# Side-chain changes in a minibinder directed at UreE

The site on the bacterial urease accessory protein UreE poses a problem of mixed chemistry. A largely hydrophobic helix, on which bulky side chains alternate with low patches of alanine and glycine, lies beside a strand phenylalanine and histidine-bearing loops. A binder must fit this uneven surface while satisfying any polar groups it covers.

Target sequence: MILKEILGNVKDFDTKGKAIDKVKISADDRLKRVVRLTSDNGVDIGINLSTETILKDGDVLAEDENSVFVLECLPQDVLVIKPEDIVTMAFAAHSIGNRHAPAVFEQGAMIIEYDYLIAQWLDEHNIPFTRENLVVSNPLKHASHHH

Starting binder sequence: SFEDTPEYRQFKRLVRELREDGVELPPQALRALRAAIKGAGEAGMSIDDEALRRIRELIRRSQ

Predicted structure:
Amino acid sequence: MILKEILGNVKDFDTKGKAIDKVKISADDRLKRVVRLTSDNGVDIGINLSTETILKDGDVLAEDENSVFVLECLPQDVLVIKPEDIVTMAFAAHSIGNRHAPAVFEQGAMIIEYDYLIAQWLDEHNIPFTRENLVVSNPLKHASHHH
Amino acid sequence: SFEDTPEYRQFKRLVRELREDGVELPPQALRALRAAIKGAGEAGMSIDDEALRRIRELIRRSQ
Repeated sequence: MILKEILGNVKDFDTKGKAIDKVKISADDRLKRVVRLTSDNGVDIGINLSTETILKDGDVLAEDENSVFVLECLPQDVLVIKPEDIVTMAFAAHSIGNRHAPAVFEQGAMIIEYDYLIAQWLDEHNIPFTRENLVVSNPLKHASHHH
Repeated sequence: SFEDTPEYRQFKRLVRELREDGVELPPQALRALRAAIKGAGEAGMSIDDEALRRIRELIRRSQ
């Protein structure tokens, strides 16, 4: 099936007692406007959304007689950077921006895709971070000009 | 919106003062710095004149 819009999110969608069929998507595929996925039960799902739509964990993609198809965003390897103060946070953000690493800010932390050299730099500057496997709310994409 | 916040005004001041110091930040560093200041404000972190002065000095020294 080919989908052009999201029906809602599982947090507030009435499934009416239908079975949940999960559709797994990688972090890289979340960045694509057009993607082909297969549900856990083997249903082929094509997604062709506007560039303004962000695919989120728990999004309801489709519903048929028997099933509700729910997006499951797969986690990715990230650095979670959580300095104790704004001075250190701003310094780290400036330095990471100079390295062209895309970053998002969630729950008081700066999150970037894992990079060995950035991790080494953070260690050298005693900037607190952890390496984690997470689903980020907003996809990490390079700060490019939107066309 | 962030543009209506004290944090945004302090961000703009920081960029202007760095430029006066002869420090020109590339667009990617500006975006990351803006996002960090926005995120810190949303997390309730205090942003005062001393914090901005220290950020300015650290960035200037890293050039």

The binder has three helices and 63 residues, so every residue numbered above 63 belongs to the target. All structures and binding outcomes here are computed, not measured. Each trial modifies the current lead, initially the starting design, and is compared with it.

## Trial 1: A40→I + I55→V

Binder A40, in helix 2, rests against target I86, while I55, in helix 3, meets target V87 and A90. This variant is predicted to bind the target worse. It has no reliable modelled pose. Isoleucine may crowd position 40, but the two changes cannot be separated.

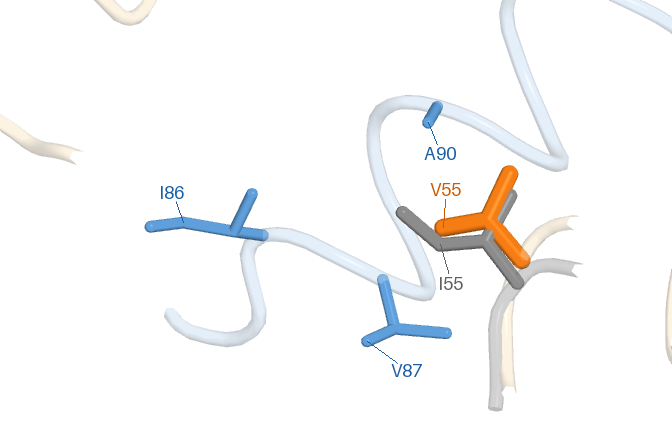
I55→V is shown near target I86, V87 and A90, with the old side chain gray, the new one orange and target residues blue. Throughout, dashed lines are the polar contacts of just the one model drawn; the text follows the consensus of the predictions, so the two can differ.

## Trial 2: Q28→K + L58→F

Binder Q28, in helix 2, lies against target G97 and H100 and hydrogen-bonds to the latter; L58, in helix 3, contacts target F91. Predicted binding is diminished by the pair. The binder's placement is uncertain. Lysine cannot accept a hydrogen bond as glutamine can, and phenylalanine needs more room than leucine, so either could be responsible.

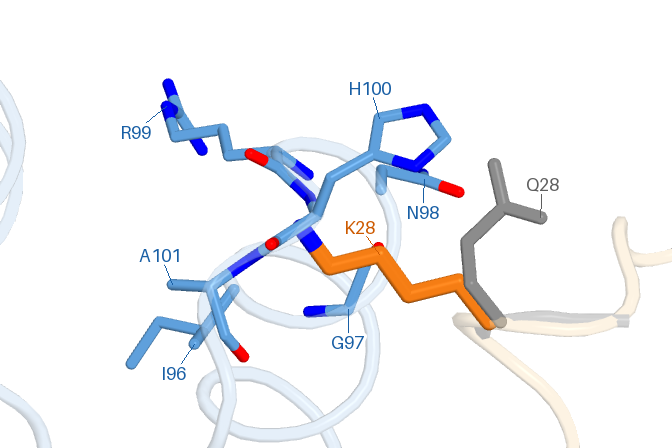
Q28→K is overlaid on the earlier design's pose, beside target I96, G97, N98, R99, H100 and A101.

## Trial 3: L33→A + R54→K

Binder L33, in helix 2, covers target A90, and R54, in helix 3, leans on target V87. These changes seem to hurt modelled binding. Both shorten a contacting side chain, but without a dependable pose the loss cannot be assigned to either.

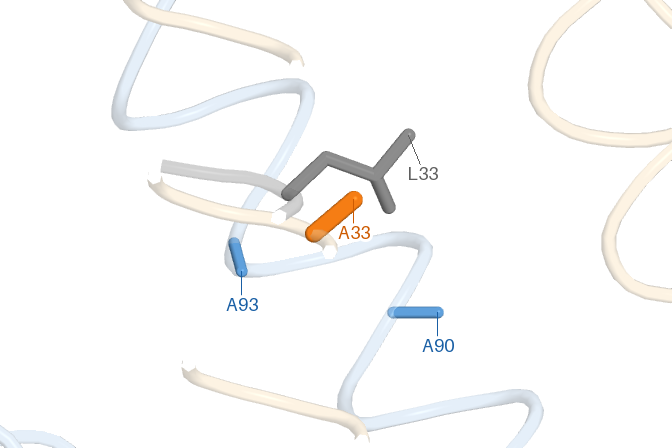
L33→A is shown with target A90 and A93.

## Trial 4: L33→F + R54→E

The same binder positions, facing target A90 and V87, now receive an aromatic ring and a reversed charge. The computed effect on binding is unfavorable. No trustworthy arrangement emerges. Excess bulk at position 33 and loss of the arginine are both plausible causes.

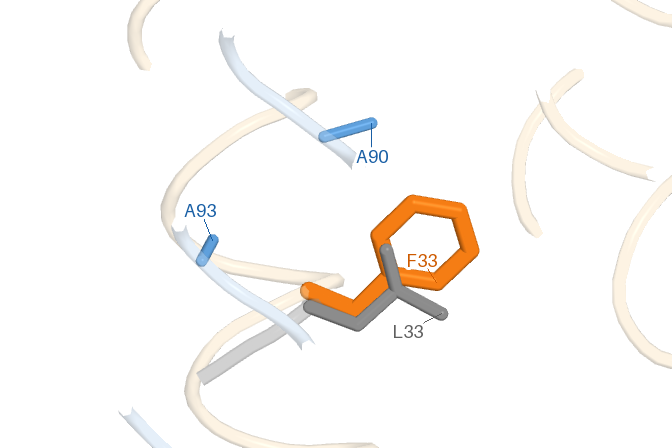
L33→F is shown with target A90 and A93.

## Trial 5: S46→K

Binder S46, in the loop between helices 2 and 3, only grazes target I86. The variant is predicted to bind better and becomes the current lead. K46 makes no persistent contact with the target, so the contacts do not explain the gain. An effect on loop conformation or overall charge is possible.

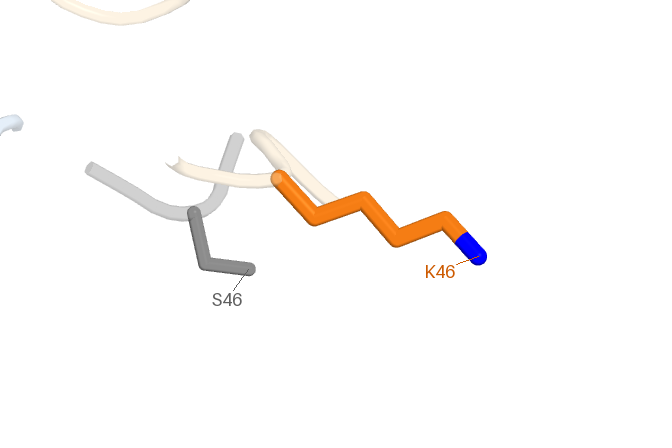
S46→K is shown, with no target residue near enough to be drawn.

## Trial 6: L25→Y + L33→A

Binder loop residue L25 brushes target H94, and L33 sits against target A90 and H94. Predicted binding is greatly diminished. The variant cannot be placed with confidence. Both changes alter the surroundings of H94, and the larger tyrosine may fit poorly there, although its effect is not isolated.

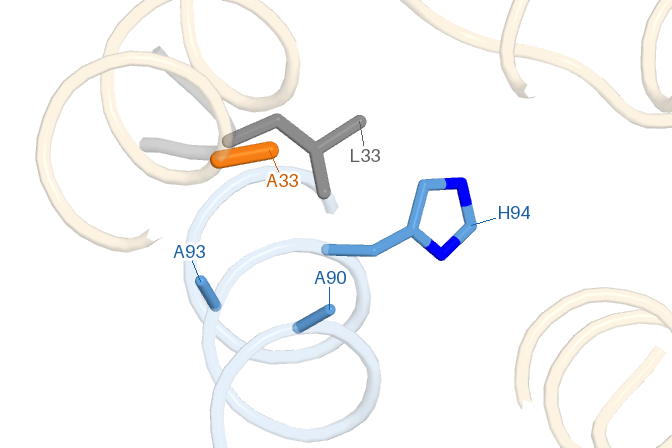
L33→A is shown with target A90, A93 and H94.

## Trial 7: I37→F + G39→A

In binder helix 2, I37 contacts target I86, while G39 has no regular partner. The pair seems to help modelled binding and is carried forward.

F37 keeps the I86 contact, A39 reaches target F105, and binder M45 moves from target I86 to D85 and M89. Alanine offers the aromatic ring a methyl group and favors a helix more than glycine does. Either property could help, as could the repacking around F37.

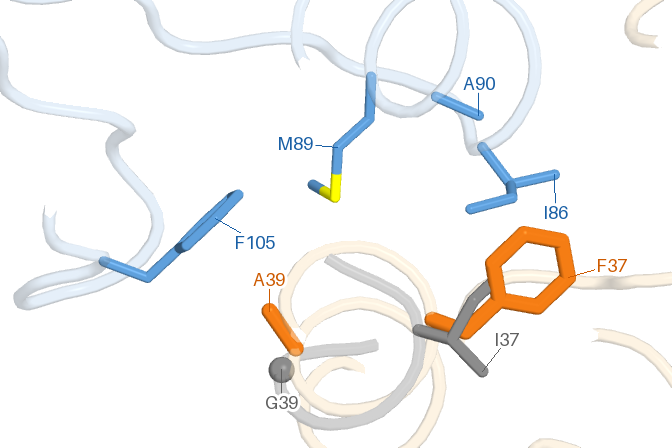
I37→F + G39→A is shown with target I86, M89, A90 and F105.

## Trial 8: A29→V + I55→Y

Binder A29, in helix 2, lightly touches target H94, G97 and N98, while I55 packs against target I86, V87 and A90. The predicted effect on binding is unfavorable.

V29 presses closer to the same neighbors. Y55 leaves I86 and V87 to lie along target A90, F91 and H94, hydrogen-bonding to H94, and binder I59 gains F91. The added contacts may come at the cost of crowding from either larger residue.

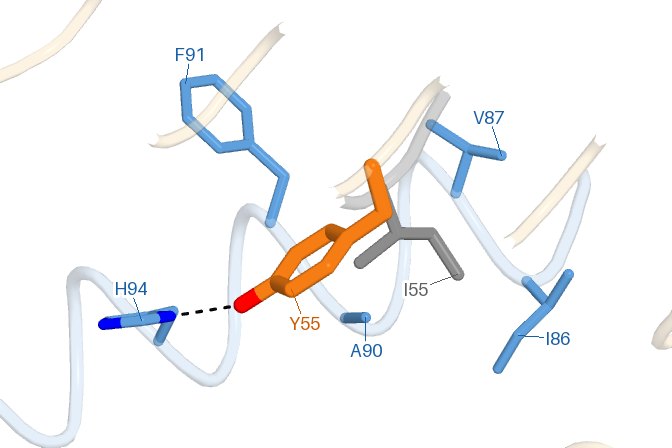
I55→Y is shown with target I86, V87, A90, F91 and H94.

## Trial 9: R31→E + A32→N

In binder helix 2, R31 makes marginal contact with target A143, and A32 rests on target A93. Computed binding is enhanced, and this variant becomes the current lead.

E31 packs against A143. N32 retains A93 and hydrogen-bonds to the backbone of target A101 and A103. Binder Q28 also gains target A101 and P102, and binder E24 forms a backbone hydrogen bond to target H94. The asparagine amide plausibly anchors the target loop by pairing with its backbone, which alanine's methyl cannot do, though this trial does not divide the credit.

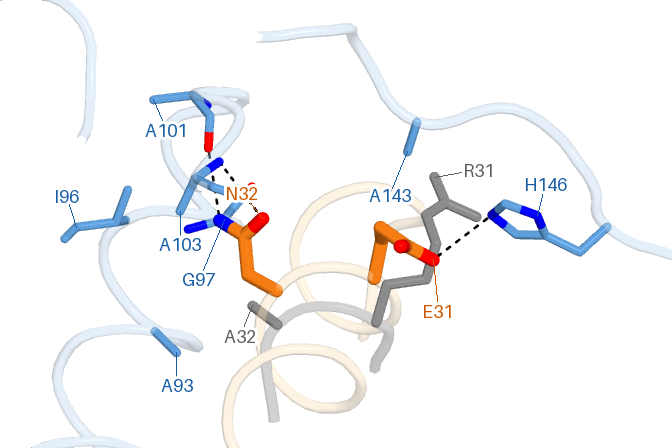
R31→E + A32→N is shown with target A93, I96, G97, A101, A103, A143 and H146.

## Trial 10: L33→A + A51→R

Binder L33 contacts target A90 and H94, while A51, in helix 3, just reaches target I86 and V87. Together the changes seem not to matter for predicted binding, and neither is kept.

A33 only skims target A93, but R51 lies against I86 and V87, binder A29 gains H94, and N32 bonds to the A93 backbone. These gains may offset the lost leucine packing, E24 hydrogen bond and I59 contact with F91. Leucine is not indispensable in this setting.

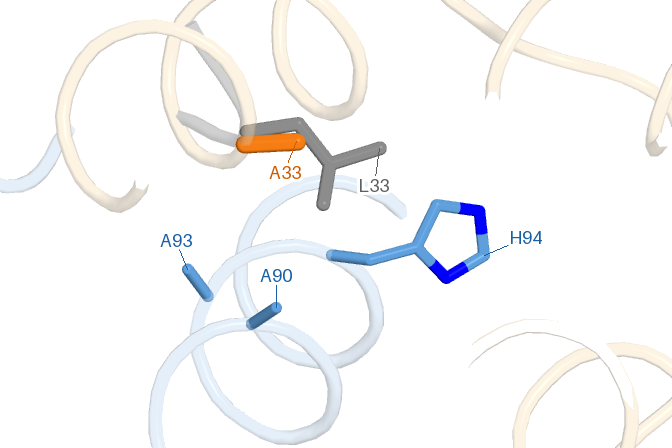
L33→A is shown beside target A90, A93 and H94.

## Trial 11: Q10→E + I59→L

Binder Q10, in helix 1, has no lasting target contact, whereas I59, in helix 3, meets target F91 and H94. The computed effect on binding is essentially null, so the current lead stands. E10 stays off the interface and L59 keeps both partners, suggesting that either aliphatic isomer fits.

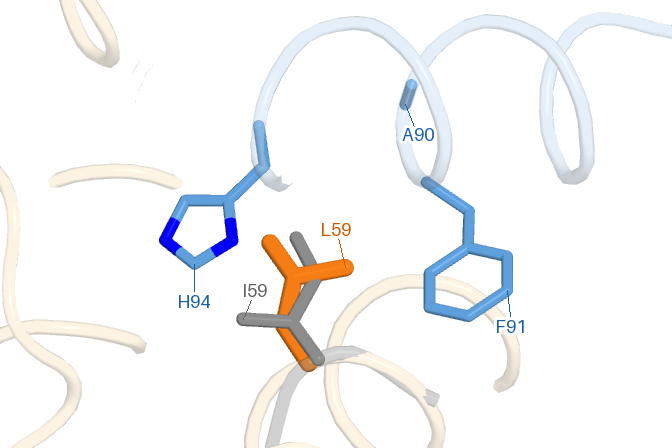
I59→L is shown with target A90, F91 and H94.

## Trial 12: I55→T

Binder I55 sits on the hydrophobic patch of target I86, V87 and A90. The variant is predicted to bind about the same and is not adopted. The smaller, more polar threonine touches those residues only lightly, which suggests that tight packing at this position contributes little.

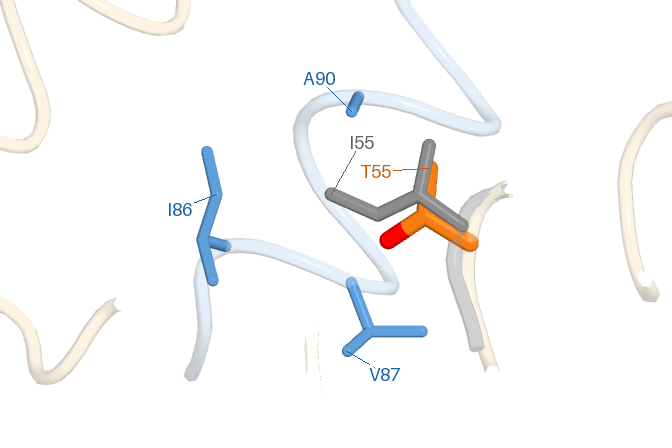
I55→T is shown with target I86, V87 and A90.

## Trial 13: K46→E + Q63→R

In the current lead, binder K46 grazes target I86, and the terminal Q63 brushes target H94 and N98. Modelled binding is largely unaffected, and the changes are set aside. Neither new residue holds a target contact. Tolerance of this reversal argues against positive charge alone explaining the gain in trial 5.

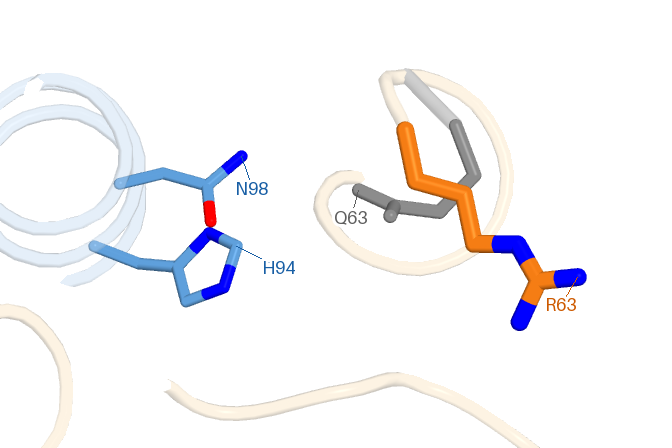
Q63→R is shown with target H94 and N98.

## Trial 14: N32→A + I55→V

Binder N32 contacts target A93 and bonds to the backbone of A101 and A103; I55 covers target I86, V87 and A90. The pair seems to hurt predicted binding.

A32 keeps A93 but loses the hydrogen bonds, V55 loses I86, and binder Q28 withdraws from target A101 and P102. Because the similarly sized threonine is tolerated at position 55, removal of the amide is the likelier cause.

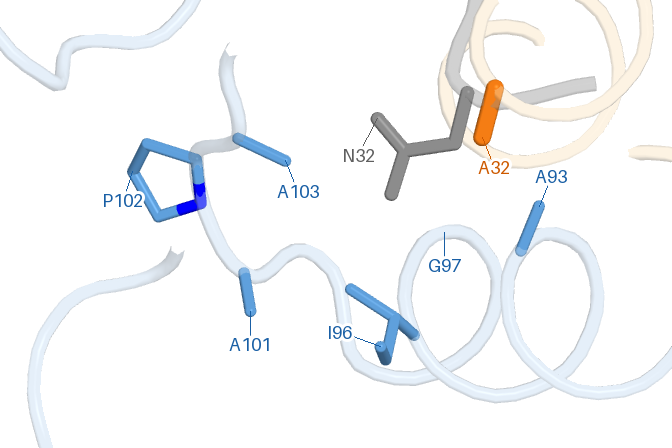
N32→A is shown with target A93, I96, G97, A101, P102 and A103.

## Trial 15: L33→H + A36→P

In binder helix 2, L33 lies against target A90 and H94, and A36 against target M89 and F105. The predicted effect on binding is strongly unfavorable.

H33 retains only H94, and although P36 keeps its partners, the pose shifts. Binder P26 and Q28 lose target N98 and G97, respectively, while binder E42 bonds to the backbone of target Q107. Proline lacks a backbone hydrogen-bond donor and may distort the helix, and histidine brings polarity to a hydrophobic contact. Both could contribute.

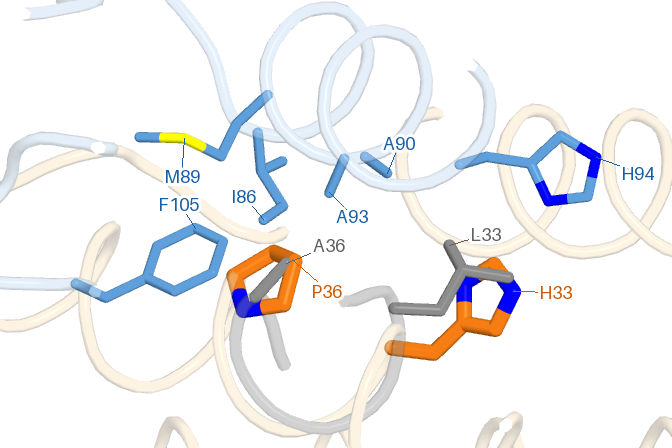
L33→H + A36→P is shown with target I86, M89, A90, A93, H94 and F105.

## Trial 16: A51→I + S62→V

In binder helix 3, A51 is in glancing contact with target I86 and V87, and S62 meets target F91. This variant is expected to bind about the same and is not retained. I51 engages I86 as binder I55 loses it, and V62 keeps F91. The added hydrophobic bulk appears merely to redistribute the packing.

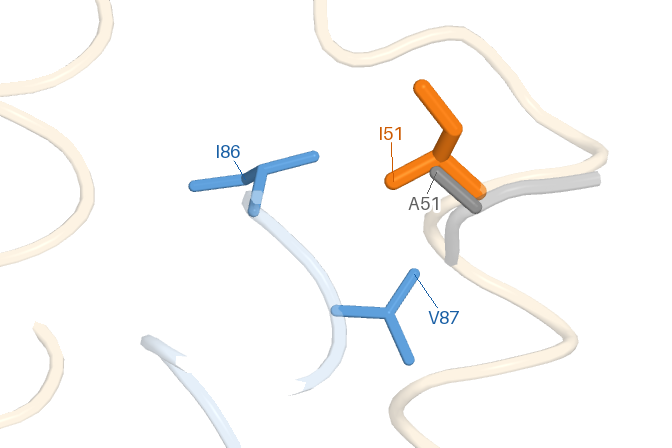
A51→I is shown with target I86 and V87.

## Trial 17: E31→R + A40→G

Binder E31 contacts target A143, and A40 contacts target I86. Computed binding is essentially unaffected, leaving the current lead in place.

R31 keeps A143 and hydrogen-bonds to the backbone of target K141 and H142, while G40 makes only faint contact with I86 and M89. The effects may cancel, but the tolerance of arginine is consistent with N32 supplying most of the gain in trial 9.

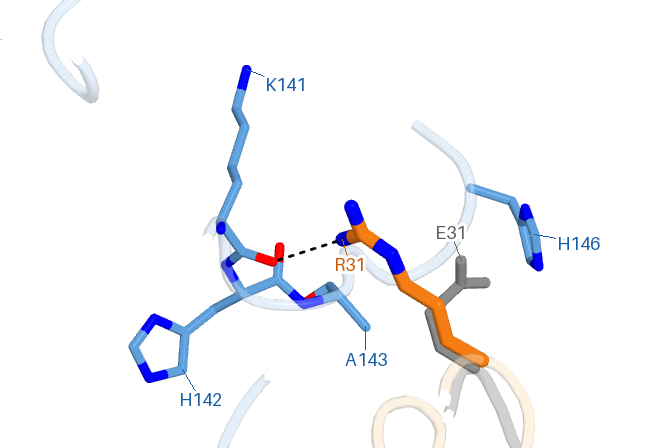
E31→R is shown with target K141, H142, A143 and H146.

## Trial 18: L33→W

Binder L33 fits against target A90 and H94. The change seems to hurt modelled binding.

W33 spreads over target A90, A93 and H94 and hydrogen-bonds to the A90 backbone. However, binder A40 and I55 both lose target I86, and the E24 bond to H94 disappears. The large indole probably props the surfaces apart, costing more elsewhere than it gains locally.

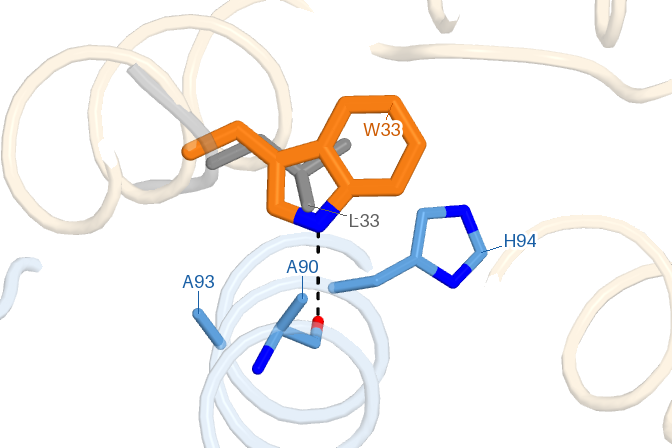
L33→W is shown with target A90, A93 and H94.

## The best design

The best design in the series is the trial 9 variant, which carries R31→E + A32→N + I37→F + G39→A + S46→K. It is predicted to bind far better than the starting design, and its interface is modelled with confidence.

Final binder sequence: SFEDTPEYRQFKRLVRELREDGVELPPQALENLRAAFKAAGEAGMKIDDEALRRIRELIRRSQ

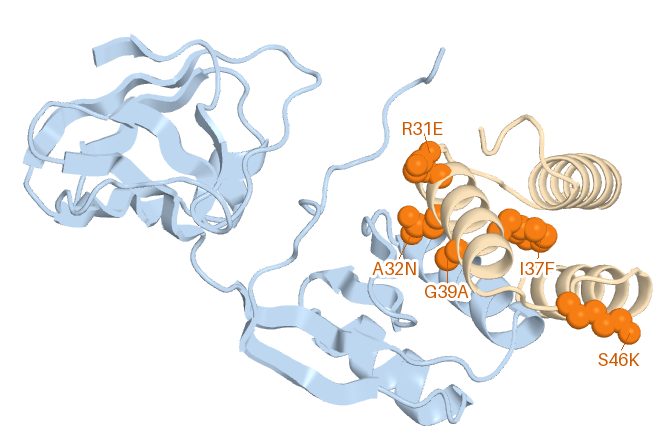
The final complex is shown with the target pale blue, the binder pale orange and the side chains that differ from the start as orange spheres.

## What this target wants from a binder

The predictions favor a closely seated helix 2 with small side chains. Binder A29 faces target G97, A35, A36 and A39 gather around target F105, and A40 joins the loop residues M45 and I47 at target I86. The best-supported polar feature is asparagine at binder position 32, bonded to the backbone of target A101 and A103, with Q28 lying along the same loop. At position 33, over target A90 and H94, leucine is favored over tryptophan, while alanine holds level only in a later design that also carries R51.

Helix 3 covers target V87, A90, F91 and H94 through binder R54, I55, L58 and I59. The predictions accept medium-sized side chains here, including threonine at 55 and leucine at 59. R54 and L58 are prudent to keep, although they are only ever changed alongside another residue. Positions 31 and 46 appear to accept either charge.

The predictions disfavor tryptophan at 33 and, on the evidence of paired changes, other rings at 33, proline within helix 2, loss of the amide at 32, and added bulk at 25, 29, 40 or 55. Across the series, they favor a close fit with well-placed backbone hydrogen bonds over larger side chains that simply touch more of the target.